# Designing a minibinder for a putative nucleic acid-binding protein

The target is a putative nucleic acid-binding protein from Acidobacteriaceae.

Target sequence: MNIYVDSSFLVAVYLSDTHSPGALRRIAQRPQIWLTPFHKVEMMHAIAQNVYRGDLTQGTAEKIRKGFVGDCESGVWSLTEMPAGVFESAAALALRHVSRIGGRTLDTLHVASAIELKAQHFWTFDERQAKLAKAAGLKVS

Starting binder: KKKRKKDVRMFFLLFLAVATDVVNEDELSDVREIILYDVPPEVEDFIEDPDASLSDILYAAVEKIVDDVREVFPEKADEIEKALKELIEEFQ

Modelled complex:
């Protein structure tokens, strides 16, 4: 089962989050989850923001970072490059949908990536992300 | 070694999923810190040992995790130990 996730899902796996039980129950289905370099950037950013806000110590943040990087390297997550043409696809999706639905640039990039990777399901806990993915024709949970 | 590390990390993630039935949200944060953020050096030694089986690795992990859990919330340690051992049987 080819699953695309946004950063809200990864945050729920590795960090304390109200959606952590839900994310972990989905992991128990043993999905094949593809991550791109974009996901790595977002995960580093999310960890750093938690330190900035005082929600994590620097020491704990380093442990989470190492665990996430190790999971990528060992193959817990399947790694892929950014799909060819994804930025053009994202620009086209923004023109079609964002004036009506809203959404952020990075929300649109996730939708474009999921489409180009032919994801069967799109997993997110972010309501705005979910609305944009649904509008683009993705099966969202 | 890479495949063994993947299997151990998947086991930890699957256990966190099972733990949601045993612990509350605050306790889940503590369990995540115990098992997901670091691989104990003892477990890494077994991962590196070509003679160790996946079962050897997982039982070493369970032993260390249960020791840590008894220090943090001893009242649930027996229930967590039971869940971890059951998961080893299913994981193989």
């Amino acid at each position: 089962m080819n699953i695309y996730v946004d950063s809200s899902f990864l945050v729920a796996v590795y960090l304390s989050d109200t959606h952590s039980p839900g994310a972990l129950r989905r992991i128990a289905q043993r999905p094949q989850i593809w991550l791109t370099p974009f996901h790595k950037v977002e995960m580093m950013h999310a960890i750093a923001q938690n330190v900035y806000r005082g929600d994590l110590t620097q020491g704990t943040a380093e442990k989470i970072r190492k665990g996430f990087v190790g999971d990528c390297e060992s193959g817990v997550w399947s790694l892929t490059e950014m799909p060819a043409g994804v930025f053009e696809s994202a620009a086209a999706l923004a023109l079609r949908h964002v004036s009506r639905i809203g959404g952020r640039t990075l929300d649109t990039l996730h939708v474009a990536s999921a489409i180009e990777l032919k994801a069967q399901h799109f997993w997110t806990f972010d309501e705005r992300q979910a609305k944009l993915a649904k509008a683009a024709g993705l099966k969202v949970s | 070694k890479k495949k063994r590390k993947k299997d151990v990390r998947m086991f930890f993630l699957l256990f966190l999923a099972v733990a949601t039935d045993v612990v509350n949200e605050d306790e889940l944060s503590d369990v995540r810190e115990i098992i997901l953020y670091d691989v104990p050096p003892e477990v890494e030694d077994f991962i590196e040992d070509p003679d160790a089986s996946l079962s050897d690795i997982l039982y070493a992990a369970v032993e260390k995790i249960v020791d840590d859990v008894r220090e943090v919330f001893p009242e649930k340690a027996d229930e967590i130990e039971k869940a971890l051992k059951e998961l080893i049987e299913e994981f193989q």

All structures and outcomes here come from computation, and none from a laboratory assay.

## Step 1

Is the binder mutation K to Y at position 2 harmful or helpful to the complex? Neither; it is predicted to be roughly neutral. In helix 1, the lysine rests against target S74, and the tyrosine also reaches target E73. The starting binder remains the template, the best design so far, on which each step builds.

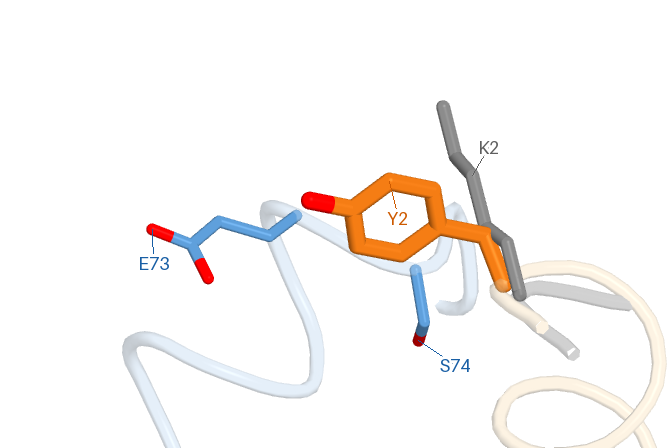
K to Y at position 2 beside target E73 and S74, with the old side chain gray, the new one orange and target residues blue. Each close-up shows one of several predicted models, with close polar atoms joined by dashes; a bond that most other predictions lack is treated as absent in the text.

## Step 2

What happens to binding with E to D at position 25? It is expected to stay put. This helix 2 glutamate has no lasting target contact, and aspartate keeps the charge while only grazing target P21.

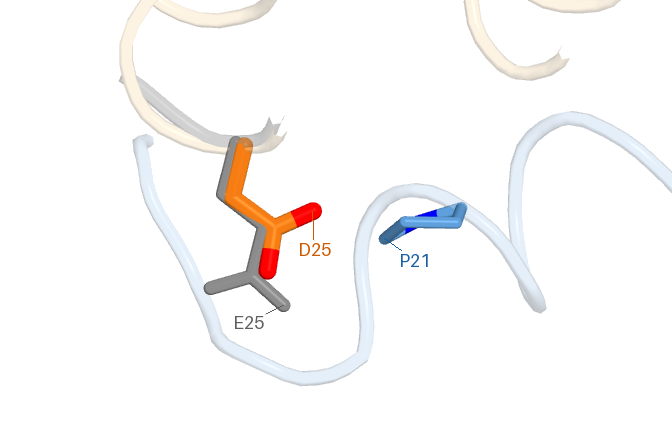
E to D at position 25, with target P21.

## Step 3

Before L to P at position 28 goes on the order sheet, does it hurt binding? Yes, predicted binding suffers. From helix 2, leucine covers target P21 and L24, whereas proline meets target S20 and P21. Proline has less reach and lacks a backbone NH, so it may both uncover a hydrophobic patch and disturb the helix.

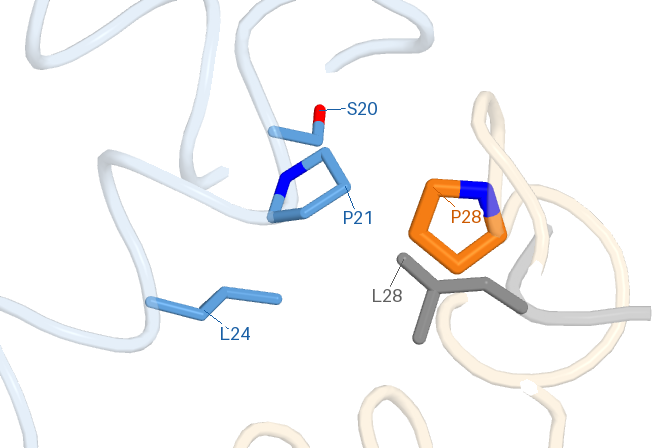
L to P at position 28, with target S20, P21 and L24.

## Step 4

Do R to Q at position 9, L to F at position 16 and F to I at position 91 make the binder stickier? No, it is modelled as far less sticky. In helix 1, binder Q9 trades a salt bridge with target D71 for a hydrogen bond to target S74. Binder F16 keeps the contact with target L24, and I91, in helix 4, settles against target R30. The lost charge pair is a plausible cause, though this step cannot separate the mutations.

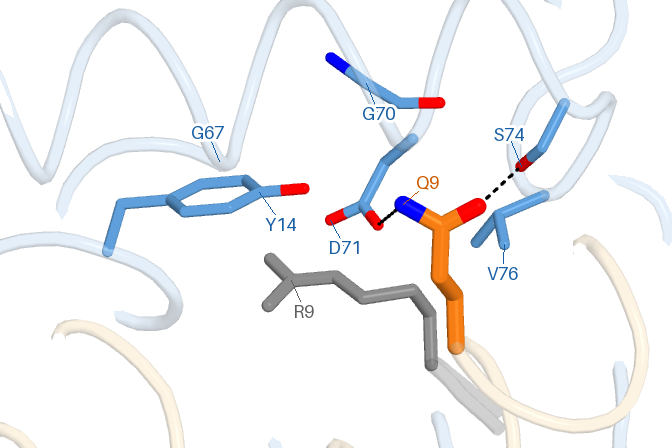
R to Q at position 9, with target residues including D71 and S74.

## Step 5

Would A to L at position 17 be preferred over the template? No, the template is predicted to bind better. This helix 1 alanine lies against target L24. Leucine adds target R25, but binder L28 loses target P21 and L24, suggesting that the extra bulk crowds a shared patch.

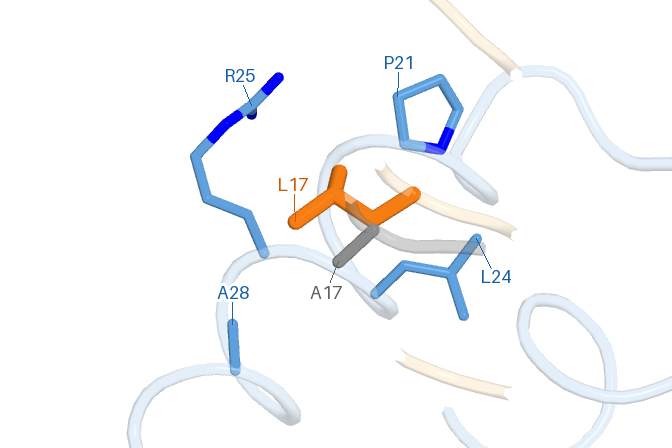
A to L at position 17, with target P21, L24, R25 and A28.

## Step 6

Is Y to V at position 37 harmful or helpful? Harmful, by prediction. The helix 2 tyrosine hydrogen-bonds to the backbone of target Y14 and leans on target T60 and I64. Valine touches only target K63, and probably suffers from offering no polar interaction in exchange.

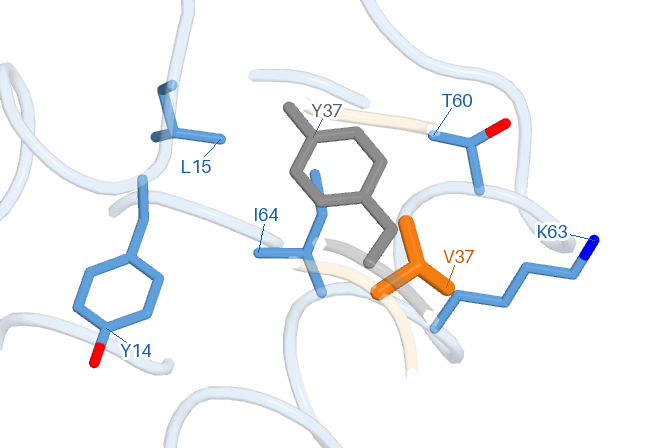
Y to V at position 37, with target Y14, T60, K63 and I64.

## Step 7

What happens to binding with L to I at position 36? It is expected to go down. Both side chains meet target Y14, but their helix 2 neighbor Y37 loses its hydrogen bond and its contact with target T60. Isoleucine branches closer to the backbone, which may shift this stretch of helix.

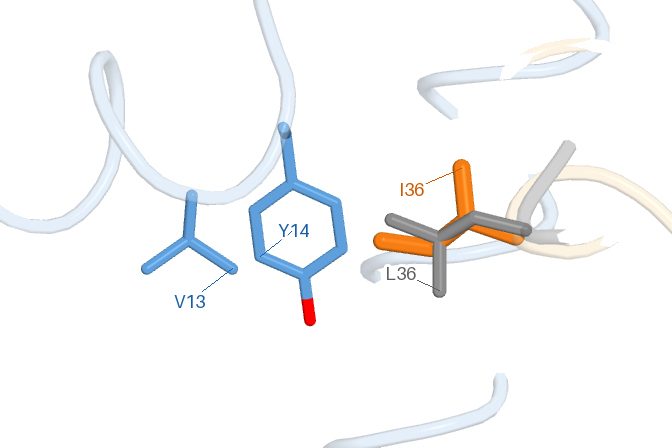
L to I at position 36, with target V13 and Y14.

## Step 8

Before we order K to D at position 5, T to N at position 20 and Y to D at position 37, do they hurt binding? No, the set is computed to be essentially neutral. In helix 1, position 5 still skims target S74, while binder N20 adds a hydrogen bond to the backbone of target P21. Binder D37 replaces the tyrosine's contacts with a salt bridge to target K63, a possible compensation that valine cannot offer.

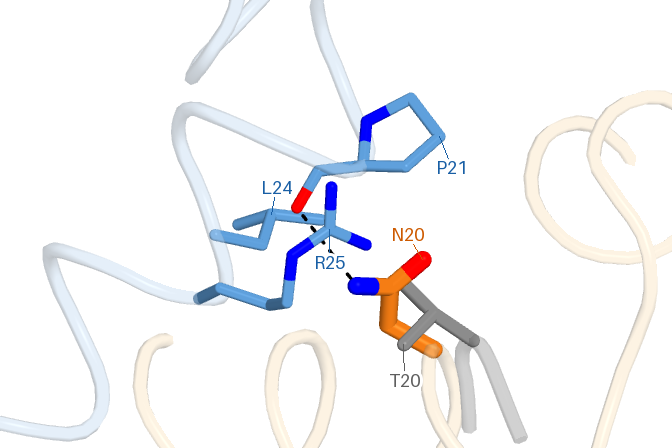
T to N at position 20, with target P21, L24 and R25.

## Step 9

Does R to H at position 9 make the binder stickier? No, it is predicted to be less sticky. Histidine contacts target G70 and S74 and hydrogen-bonds to target D71, but the salt bridge is gone. As in step 4, that acidic site appears to prefer a long, positively charged partner.

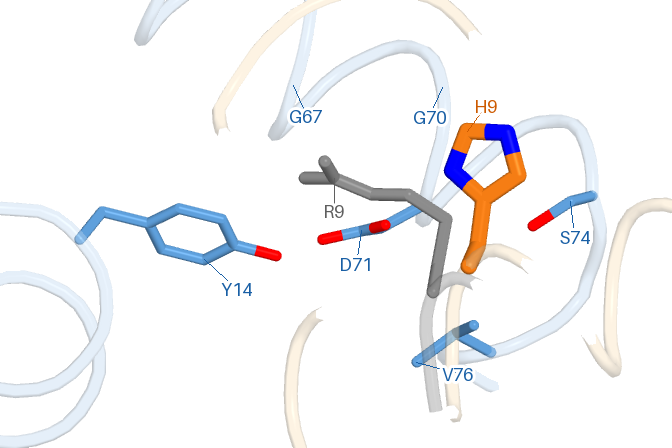
R to H at position 9, with target G70, D71 and S74.

## Step 10

Would E to Q at position 33 be preferred over the template? Yes, it is predicted to bind better, and it becomes the new template. The helix 2 glutamate brushes target T60, and glutamine also brushes target K63. Binder Y37 moves from target T60 to K63, and binder L36 leaves target Y14. These contacts do not explain why removing the charge helps.

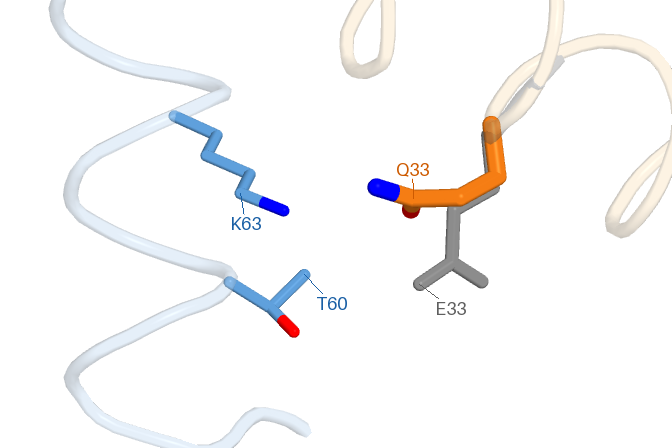
E to Q at position 33, with target T60 and K63.

## Step 11

Are M to L at position 10, L to Y at position 14 and Y to D at position 37 harmful or helpful? Neither; the prediction is roughly neutral, so the template stands. In helix 1, position 10 keeps target V76, and the new tyrosine adds target I27 to A28 and R30. Binder D37 pairs with target K63 while binder D38 loses that salt bridge, so gains and losses may cancel.

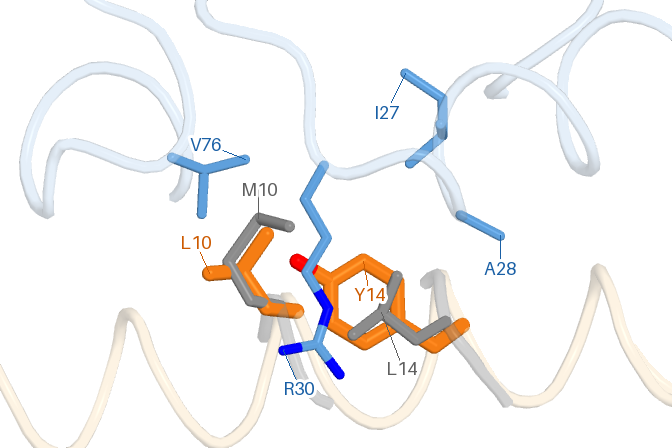
L to Y at position 14 and M to L at position 10, with target I27, A28, R30 and V76.

## Step 12

What happens to binding with L to A at position 54? Predicted binding stays put. Neither side chain holds a contact with the target from this helix 3 site, which probably explains the tolerance.

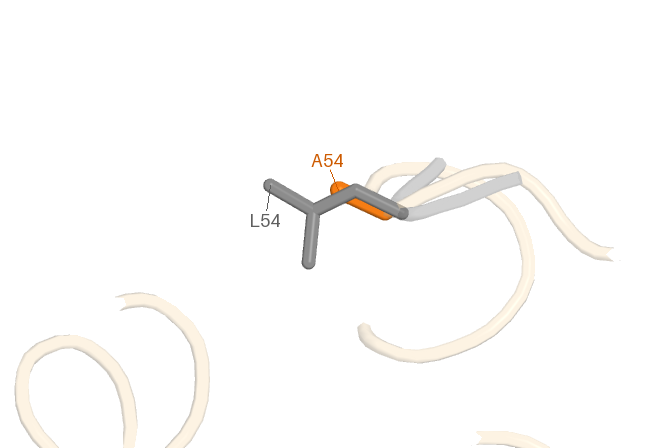
L to A at position 54, with no target residue near enough to draw.

## Step 13

Before we order S to Y at position 29, Q to Y at position 33 and D to Y at position 38, do they hurt binding? Yes, modelled binding suffers badly. Along helix 2, binder Y29 touches target S16 without serine's hydrogen bond, and binder Y33 lies on target T60 and I64. Binder Y38 gives up the salt bridge to target K63. Added bulk and lost polar pairings may both contribute.

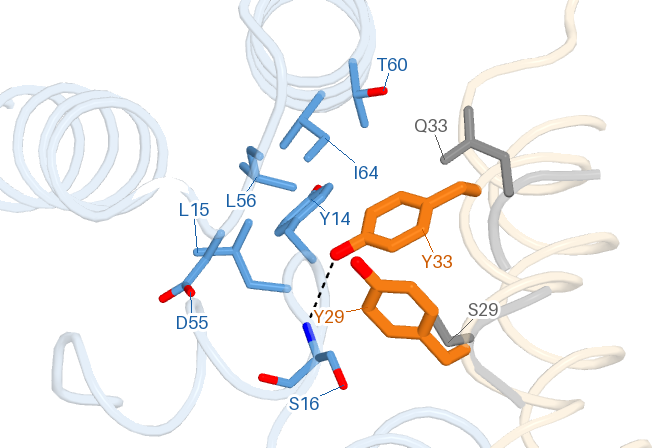
Q to Y at position 33 and S to Y at position 29, with target S16, T60 and I64.

## Step 14

Does L to Y at position 14 alone make the binder stickier? No, it is computed to be less sticky. The ring keeps target R30 and swaps target A28 for I27, while binder D38 loses its bridge to target K63. The same mutation is tolerated in step 11, perhaps because binder D37 supplies a replacement bridge there.

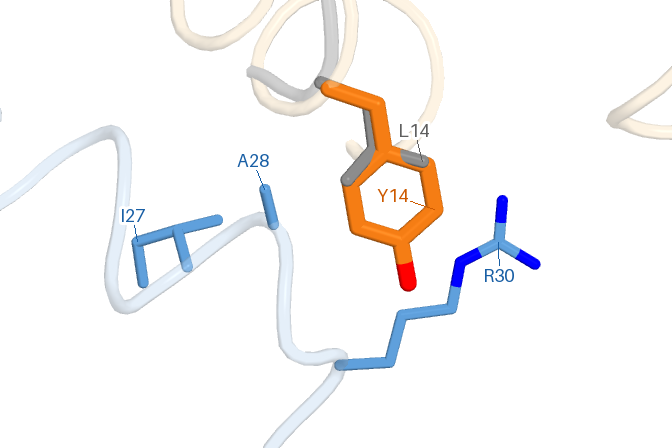
L to Y at position 14, with target I27, A28 and R30.

## Step 15

Would L to H at position 14, D to N at position 21 and E to I at position 90 be preferred over the template? No; neither design is predicted to bind better. Histidine preserves leucine's contacts with target A28 and R30. Binder positions 21 (helix 1) and 90 (helix 4) make no stable target contact before or after.

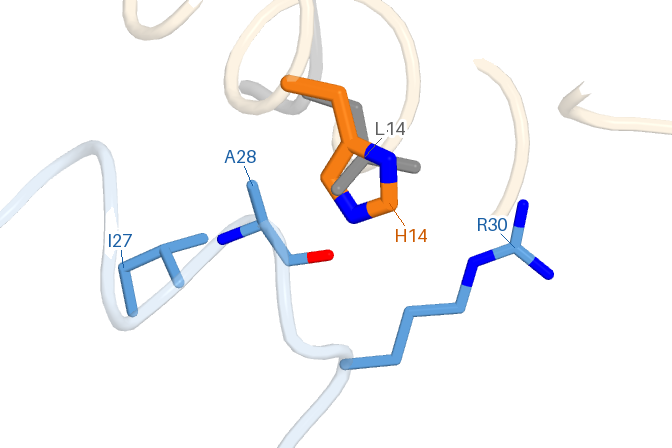
L to H at position 14, with target I27, A28 and R30.

## Step 16

Are K to Y at position 2, K to E at position 5 and L to I at position 28 harmful or helpful? Very harmful, by prediction. Binder Y2 grazes target S74, and binder E5 sits more firmly against it. Binder I28 keeps target P21 but loses target L24, and binder M10, Y37 and D38 also lose interactions. Step 3 makes position 28 a suspect, although it is not isolated here.

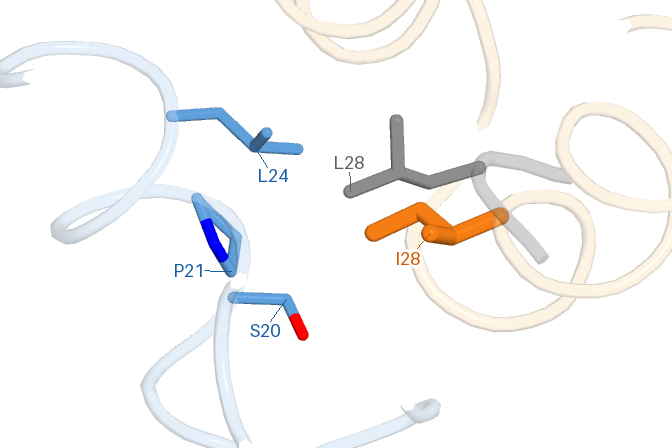
L to I at position 28, with target S20, P21 and L24.

## Step 17

What happens to binding with T to V at position 20, S to P at position 29 and P to L at position 40? It is expected to go up, and all three mutations enter the template. Valine replaces threonine's hydroxyl with a methyl, giving up a hydrogen bond to target R25 and nestling against target P21, L24 and R25. Binder P29 loses the hydrogen bond to target S16, and position 40, in helix 2, stays off the interface. Better hydrophobic fit or a reshaped helix could be responsible.

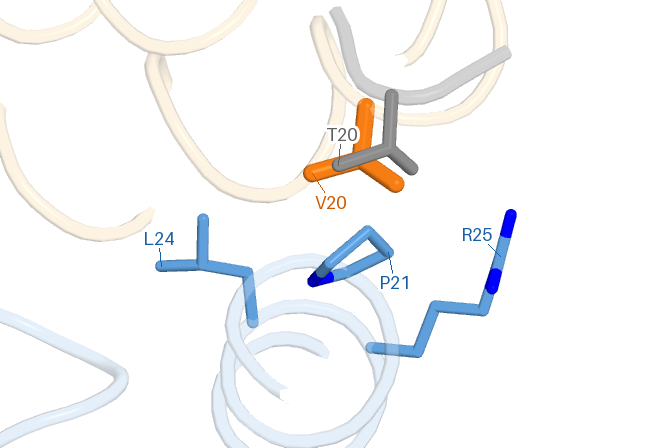
T to V at position 20, with target P21, L24 and R25.

## Step 18

Before we order L to V at position 13, L to M at position 16 and E to K at position 90, do they hurt binding? Yes, predicted binding drops sharply. In helix 1, the shorter valine meets target I27 instead of W77, while methionine keeps target L24. In this template binder E90 forms a salt bridge with target R30, which the charge reversal removes. Either loss could matter.

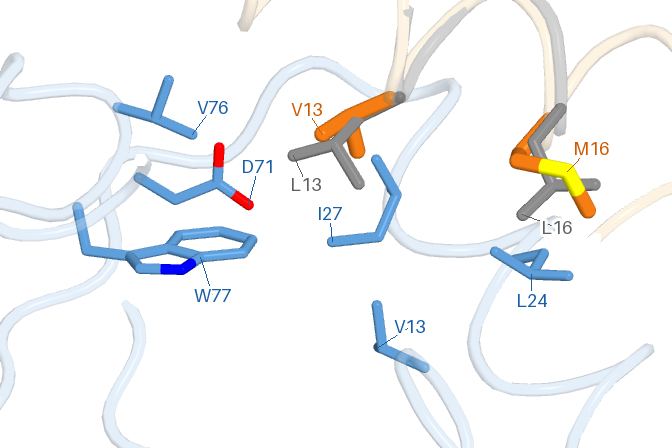
L to V at position 13 and L to M at position 16, with target L24, I27 and W77.

## What the target wants

The best design is the template from step 17, predicted to bind far better than the start, with a confidently modelled interface. It carries T to V at position 20, S to P at position 29, E to Q at position 33 and P to L at position 40.

Final binder: KKKRKKDVRMFFLLFLAVAVDVVNEDELPDVRQIILYDVLPEVEDFIEDPDASLSDILYAAVEKIVDDVREVFPEKADEIEKALKELIEEFQ

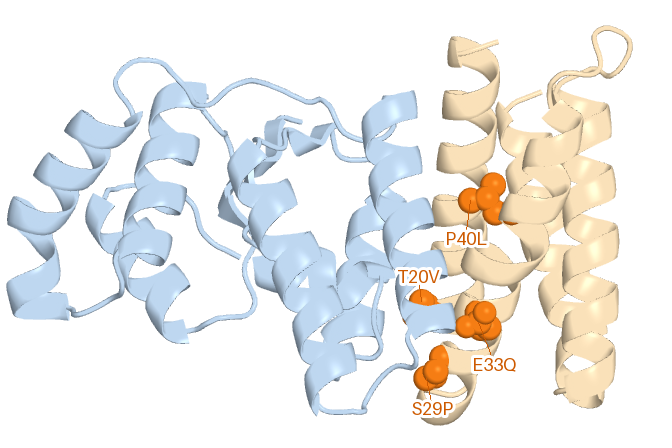
The final complex, with the target pale blue, the binder pale orange and side chains that differ from the start as orange spheres.

Binder helices 1 and 2 carry most of the interface. The predictions favor hydrophobic side chains of well-matched shape: binder M10 on target V76, binder L13 on target W77, and binder L16, V20 and L28 around target L24. They prefer a small residue at position 17, leucine over isoleucine at 36, and glutamine over glutamate at 33.

Among polar contacts, they favor arginine at position 9 against target D71. Position 37 suits a hydrogen-bonding tyrosine, though aspartate is tolerated alongside other mutations. The best design also pairs binder D38 with target K63 and binder E90 with target R30. Binder R32, never mutated, hydrogen-bonds to target S20 and the nearby backbone.

The predictions argue against losing the charge at position 9, placing proline at 28 or valine at 37, adding tyrosine alone at 14, or loading helix 2 with several tyrosines at once.